User: The target is the NTP pyrophosphohydrolase MazG putative catalytic core domain-containing protein.

Target sequence: MTKGLEMSKNIYTEADAQRMETDVNACIEKIHEMNAAAGWWNDLQTGMPIERNVGELLCLVHSEISEAMEGHRKNLKDDKLPHRRMIEVELADAVIRIFDMAGGLGLDVGGAMAEKLAYNQMREDHKVENRRKEDGKKY

Starting minibinder: SKEELIELYEEVAELYKGQGLPTAKTVEENLELKYEKFRENPDSEYAFGDFKRFVKDDLKNFKLTYGA

The predicted pose of the binder on its target:
């Protein structure tokens, strides 16, 4: 077993999870603050709050992912940030949309992410240990 | 303090409930879930700070979206 594999069994502590949750939710707060201040959650003409359709918001995230796929397949640069690859910018756009939605709906995405990563690590650790205990049986 | 944070939470929750819009109701419901998690972990400094952030963020967002 390599040193890297041993490190992966202990690369996500409770302190790491707390930091992950805090940092992600801080990014969400800032991104949503910027979008709300820009009026994306209000009617541009009346200033009244608008109800945003969650299904539409989710579809818009999908549209950014589709653009990322196309940019990758064609090895394109971004039209607006031409020093960056299109896939990099479109993935960033998708994340910005997800984070704005999380802020606008009050969703604890940072907390969910931290918890899910801990769950995933426990599953992976279990799988590695099981394979080693199978007495040389690979199949 | 915990008491001051709970009072602020109650105020923010009432602000969102007063809007009557589905999105505002969703925010209030999600903040309530965070409140319940905070109450279930009374000795956790992390849970206190995390709940405090959500209360403050939701208040700020209320002012930006629904405020004058």
């Amino acid at each position: 077993m390599t040193k890297g594999l041993e490190m992966s069994k202990n690369i996500y502590t409770e302190a790491d999870a707390q930091r992950m949750e805090t940092d992600v939710n801080a990014c969400i707060e800032k991104i949503h603050e910027m979008n709300a201040a820009a009026g994306w959650w209000n009617d541009l003409q009346t200033g009244m709050p608008i109800e945003r359709n969650v299904g539409e918001l989710l579809c818009l995230v999908h549209s950014e992912i589709s653009e990322a796929m196309e940019g990758h397949r064609k090895n394109l640069k971004d039209d607006k940030l031409p020093h960056r690859r299109m896939i990099e910018v479109e993935l960033a756009d998708a994340v910005i949309r997800i984070f704005d939605m999380a802020g606008g709906l009050g969703l604890d995405v940072g907390g969910a992410m931290a918890e899910k990563l801990a769950y995933n690590q426990m599953r992976e650790d279990h799988k590695v240990e099981n394979r080693r205990k199978e007495d040389g049986k690979k199949y | 303090s915990k008491e001051e944070l709970i009072e602020l939470y109650e105020e923010v929750a009432e602000l969102y409930k007063g809007q009557g819009l589905p999105t505002a109701k969703t925010v209030e419901e999600n903040l309530e879930l965070k409140y319940e998690k905070f109450r279930e972990n009374p000795d956790s400094e992390y849970a206190f700070g995390d709940f405090k952030r959500f209360v403050k963020d939701d208040l700020k967002n209320f002012k930006l979206t629904y405020g004058a």

All structures and effects on binding here come from computational prediction rather than measurement.

The first trial is T65I, in binder helix 3, where T65 makes a backbone hydrogen bond to target N42. How would you describe its impact?

Model: Positive, by prediction, so this becomes the template, the design that further mutations build on. I65 keeps the bond and adds contacts with target A36 and W41, whose nonpolar side chains probably suit isoleucine better.

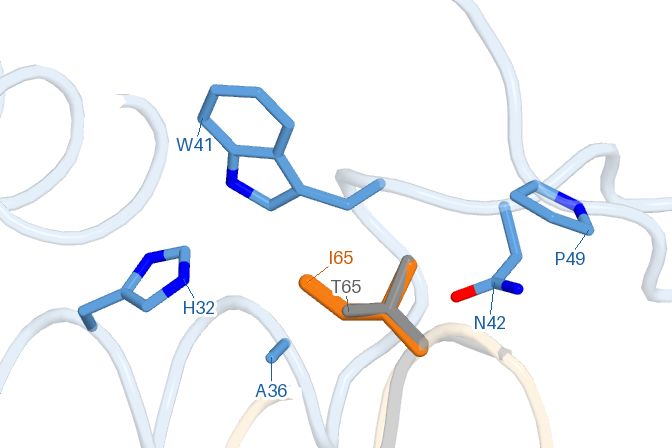
T65I by target A36, W41 and N42, with the old side chain gray, the new orange and target residues blue. In every panel, a dashed line is a polar contact in that particular model; the text follows the consensus of the predictions, so the two can differ.

User: In helix 2, K34 rests against target D108. Is the binder worse after K34H?

Model: Yes, it is predicted to bind far worse, with no reliable placement on the target. Histidine, shorter and mostly neutral, may be a poor partner for that aspartate.

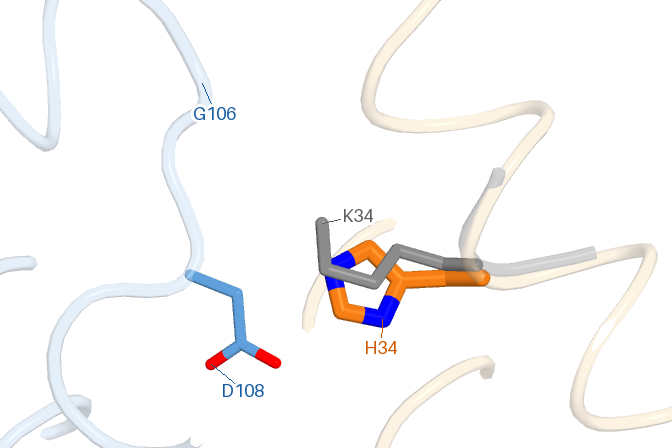
K34H laid onto the template's pose, near target G106 and D108.

User: Y46, in helix 3, touches target Q18 and hydrogen-bonds to E21. Does Y46R bind more tightly than the template?

Model: No; predicted binding is much weaker, and the complex is uncertain. Although arginine could pair with target E21, the site may need tyrosine's ring and hydroxyl.

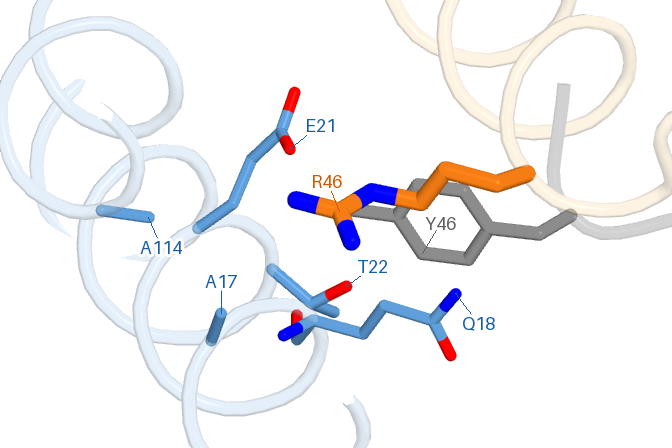
Y46R superimposed on the template's pose, beside target Q18, E21 and T22.

User: I65 contacts target A36, W41 and N42. Is I65L a help, a hindrance or neither?

Model: A major hindrance, by prediction. No convincing bound arrangement emerges. Leucine is similarly hydrophobic, so the position of the branch may matter.

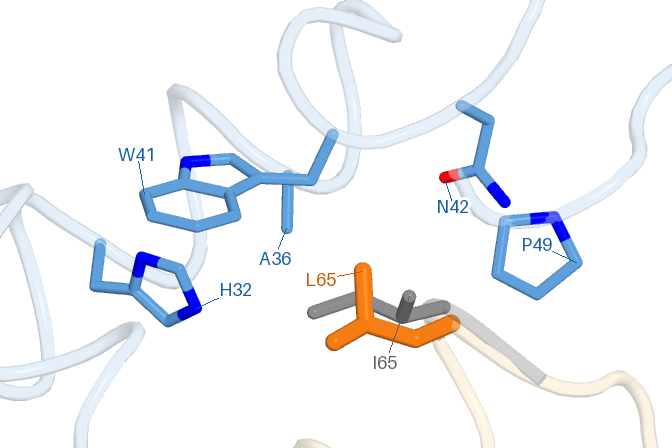
I65L with target A36, W41 and N42.

User: D57, in helix 3, lies against target E29, another negative charge. What is the impact of D57R?

Model: Strongly positive in the prediction, and it joins the template. R57 touches target E29 and G106 and hydrogen-bonds to the backbone of G106 and L107. It probably helps both by relieving repulsion and by reaching that backbone.

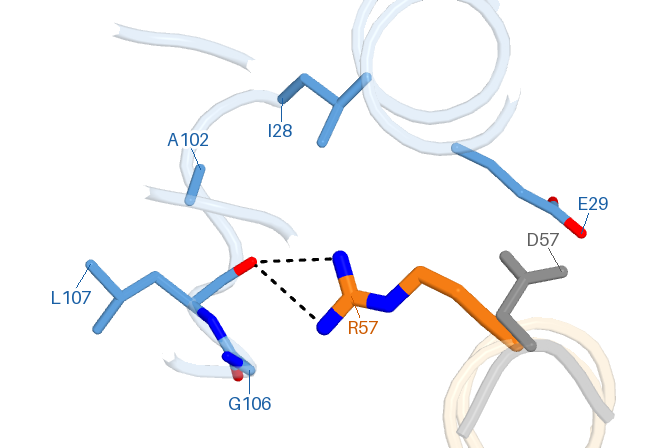
D57R with target E29, G106 and L107.

User: With R57 making those contacts, is the binder worse after R57A?

Model: Yes, it is expected to bind worse. A57 still touches target E29 but loses the backbone bonds, suggesting that removing the acid is only part of arginine's benefit.

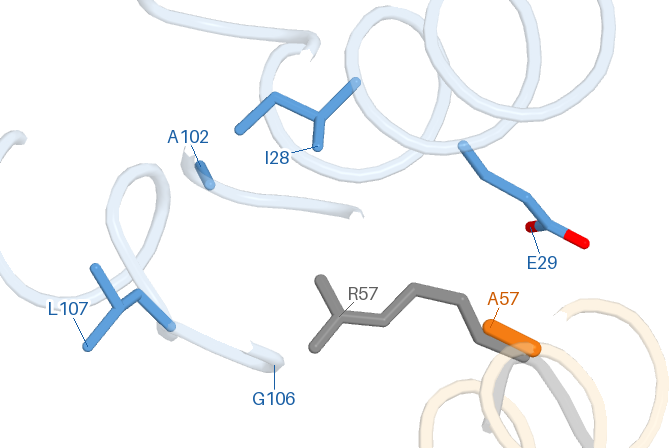
R57A beside target E29, G106 and L107.

User: R53, in helix 3, leans on target T22. Does R53L bind more tightly?

Model: No; computed binding is weaker. L53 has no consistent partner, and binder N61 loses a hydrogen bond to target H32. Leucine may lack the reach and polarity for this spot.

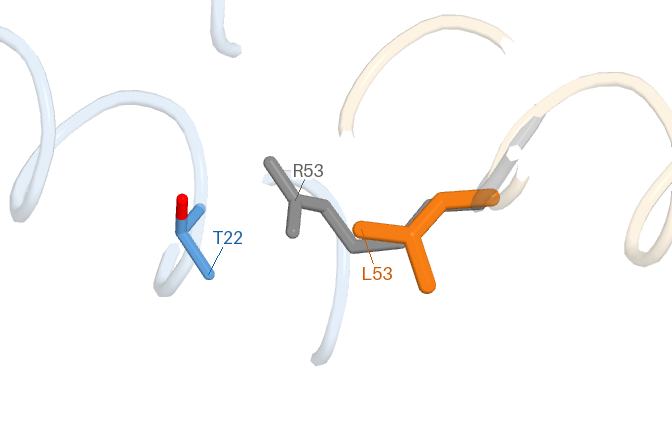
R53L near target T22.

User: Further along helix 3, K60 forms salt bridges with target E29 and E33, while L64 touches target E33 and A36. What is your verdict on K60D+L64F?

Model: A large predicted hindrance, leaving no dependable pose. Aspartate may repel the glutamates and phenylalanine may crowd the target helix, but this trial cannot separate their effects.

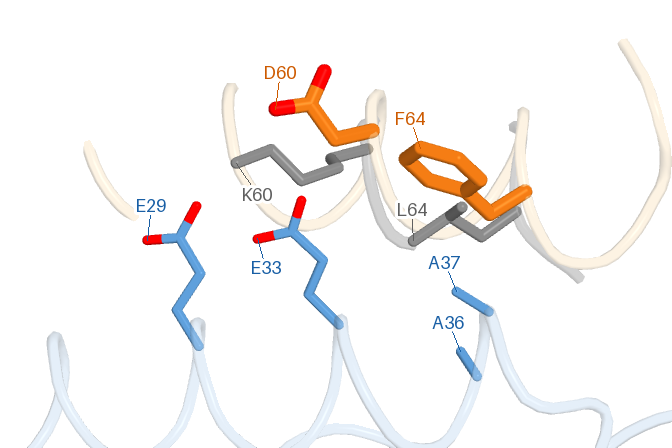
K60D+L64F laid onto the template's pose, with target E29, E33, A36 and A37.

User: In the current template, K34 forms salt bridges with target E21 and D108. How does K34N affect binding?

Model: Negatively, the prediction suggests. N34 only grazes target D108, which pairs with binder K37 instead. As with histidine, losing a long, positive side chain is the likely cost.

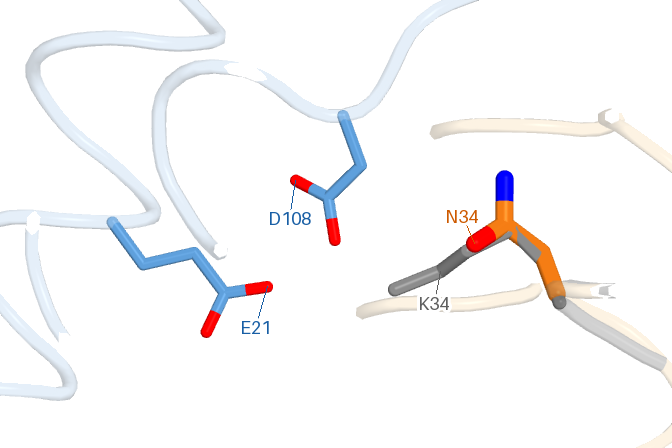
K34N with target E21 and D108.

User: K60 pairs with target E29 and E33. Does K60E make a worse binder than the template?

Model: Yes, modelled binding is worse. E60 loses both salt bridges and keeps no stable contact, probably because it now carries the same charge as those glutamates.

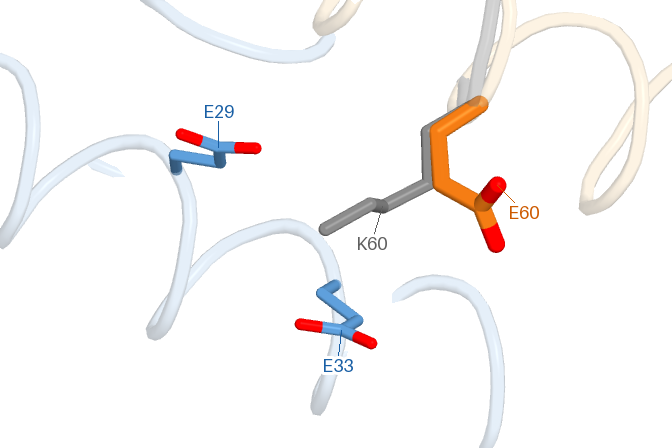
K60E beside target E29 and E33.

User: V27, in helix 2, sits against target L105 and G106; D50, in helix 3, lies near the target acids E21 and D108. Does V27F+D50S bind more tightly?

Model: No; binding is predicted to be far weaker, and the binder's position is unresolved. Phenylalanine may be too bulky for that surface, though neither mutation is tested alone.

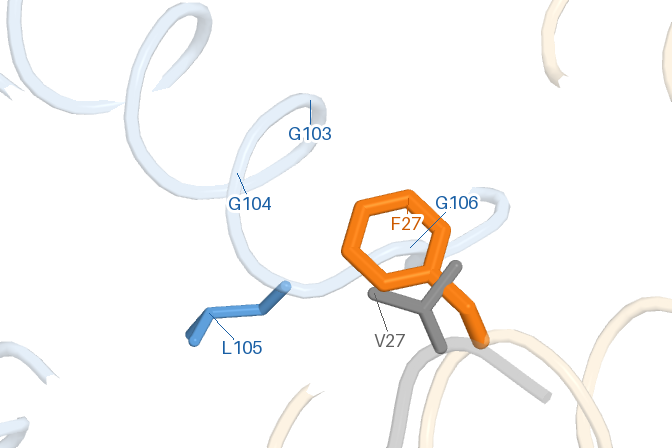
V27F with target G103, G104, L105 and G106.

User: Back at R53, which touches target T22, does R53Q help, hinder or neither?

Model: It hinders greatly in the prediction, which yields no trustworthy complex. Together with leucine, this suggests that arginine's length or charge matters. The contacts don't explain why glutamine costs more.

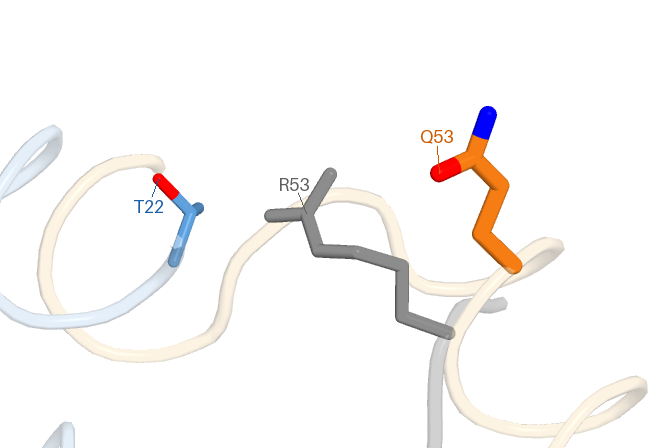
R53Q superimposed on the template's pose, near target T22.

User: V27 contacts target L105 and G106. How would you describe the impact of V27L?

Model: Negative, as computed. L27 keeps target L105 but loses G106, and binder R57 also loses its hold on G106. A larger side chain may push the binder away from this loop.

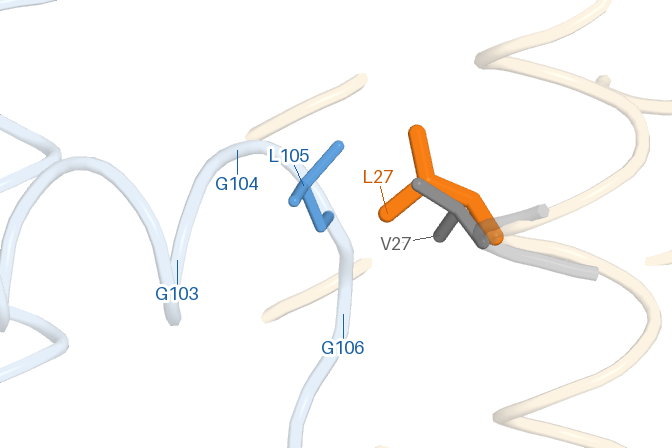
V27L beside target L105 and G106.

User: N30, in helix 2, hydrogen-bonds to target L105's backbone and touches G106. Binder Y46 contacts target Q18, E21 and T22, hydrogen-bonding to the first two. Is the binder worse after N30T+Y46F?

Model: Yes, it is predicted to bind much worse. T30 bonds to target G106's backbone instead, while F46 still touches target Q18 and E21 but makes neither hydrogen bond. The missing hydroxyl is a plausible cause, but N30T may contribute too.

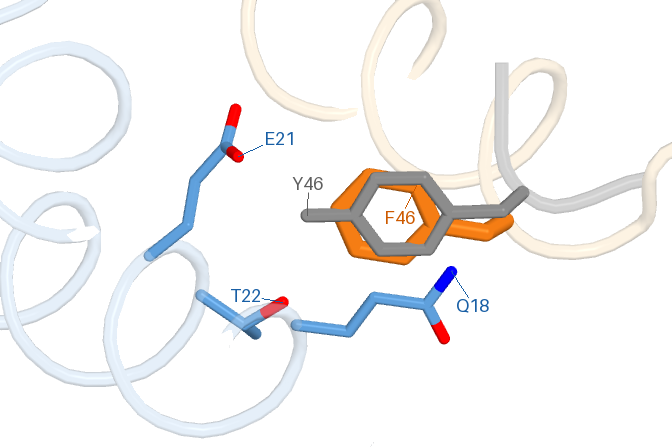
Y46F with target Q18, E21 and T22.

User: R57 touches target E29 and bonds to the backbone of G106 and L107. Does R57N tighten binding?

Model: No; expected binding is far weaker. N57 retains only target E29, and a new salt bridge from binder R53 to that glutamate does not compensate. Like alanine, asparagine seems too short to reach the loop.

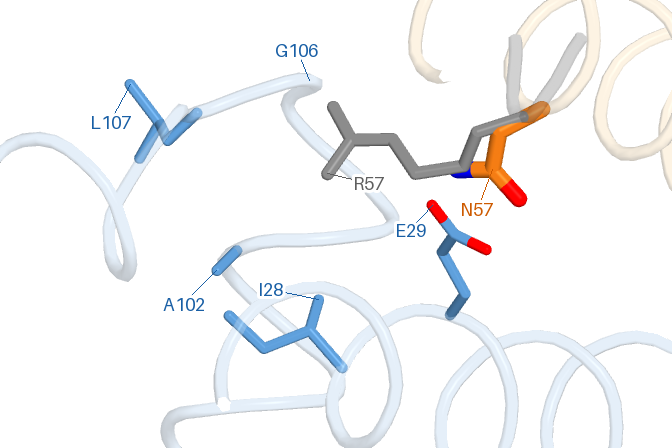
R57N near target E29, G106 and L107.

User: D50 sits near target E21 and D108, while D58, also in helix 3, just brushes target G106. What is your verdict on D50S+D58N?

Model: A predicted help, and both mutations are kept. S50 hydrogen-bonds to target E21, while N58 still hardly meets target G106. Binder K37 gains a salt bridge with target E115, and binder R53 a hydrogen bond to target T22. Removing two negative charges probably suits this acidic surface, though neither mutation can be credited alone.

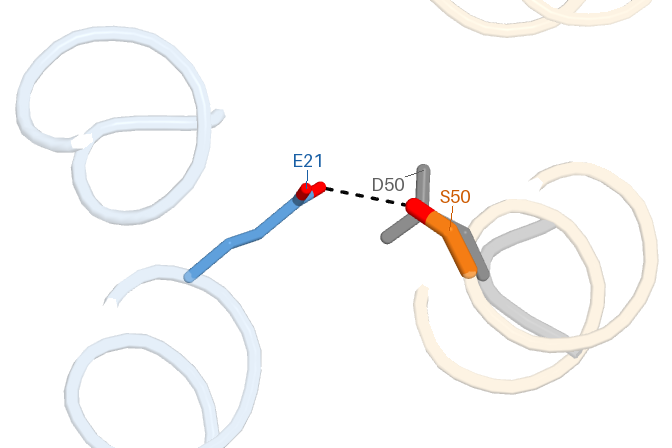
D50S beside target E21.

User: Which design is best overall?

Model: The one carrying D50S+D57R+D58N+T65I, which is predicted to bind far better than the start.

Final sequence: SKEELIELYEEVAELYKGQGLPTAKTVEENLELKYEKFRENPDSEYAFGSFKRFVKRNLKNFKLIYGA

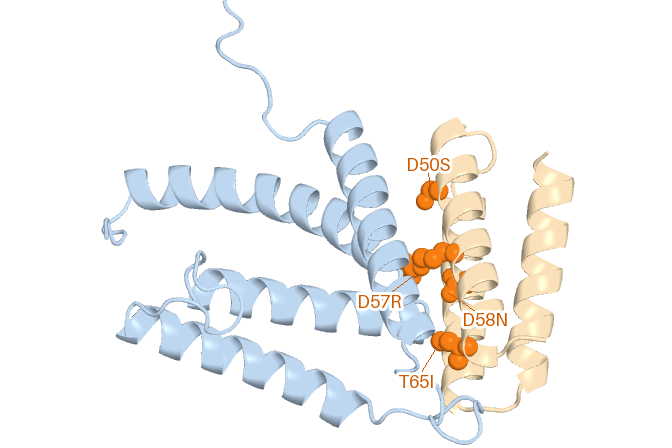
The whole final complex, with the target pale blue, the binder pale orange and side chains that differ from the start as orange spheres.

User: What does this target want from a binder?

Model: The predictions favor long, positive side chains facing its acids: K34 for target E21 and D108, K60 for target E29 and E33, and R57 lying along target E29 to reach the backbone of L107. They also prefer arginine at binder position 53, beside target T22.

Hydrogen bonds fill in around these, from Y46 to target Q18 and E21, from S50 to target E21, and from N30 to the target backbone at L105 and G106. The evidence for S50 and N30 comes only from paired mutations.

Nonpolar contacts appear to need a close fit. The predictions favor a compact valine at binder position 27, against target L105 and G106, and isoleucine at binder position 65, against target A36, W41 and P49.

They argue against acids facing the target's glutamates, shorter replacements for those lysines and arginines, replacing Y46, and extra bulk at position 27. Even a swap as conservative as I65L can carry a large predicted cost.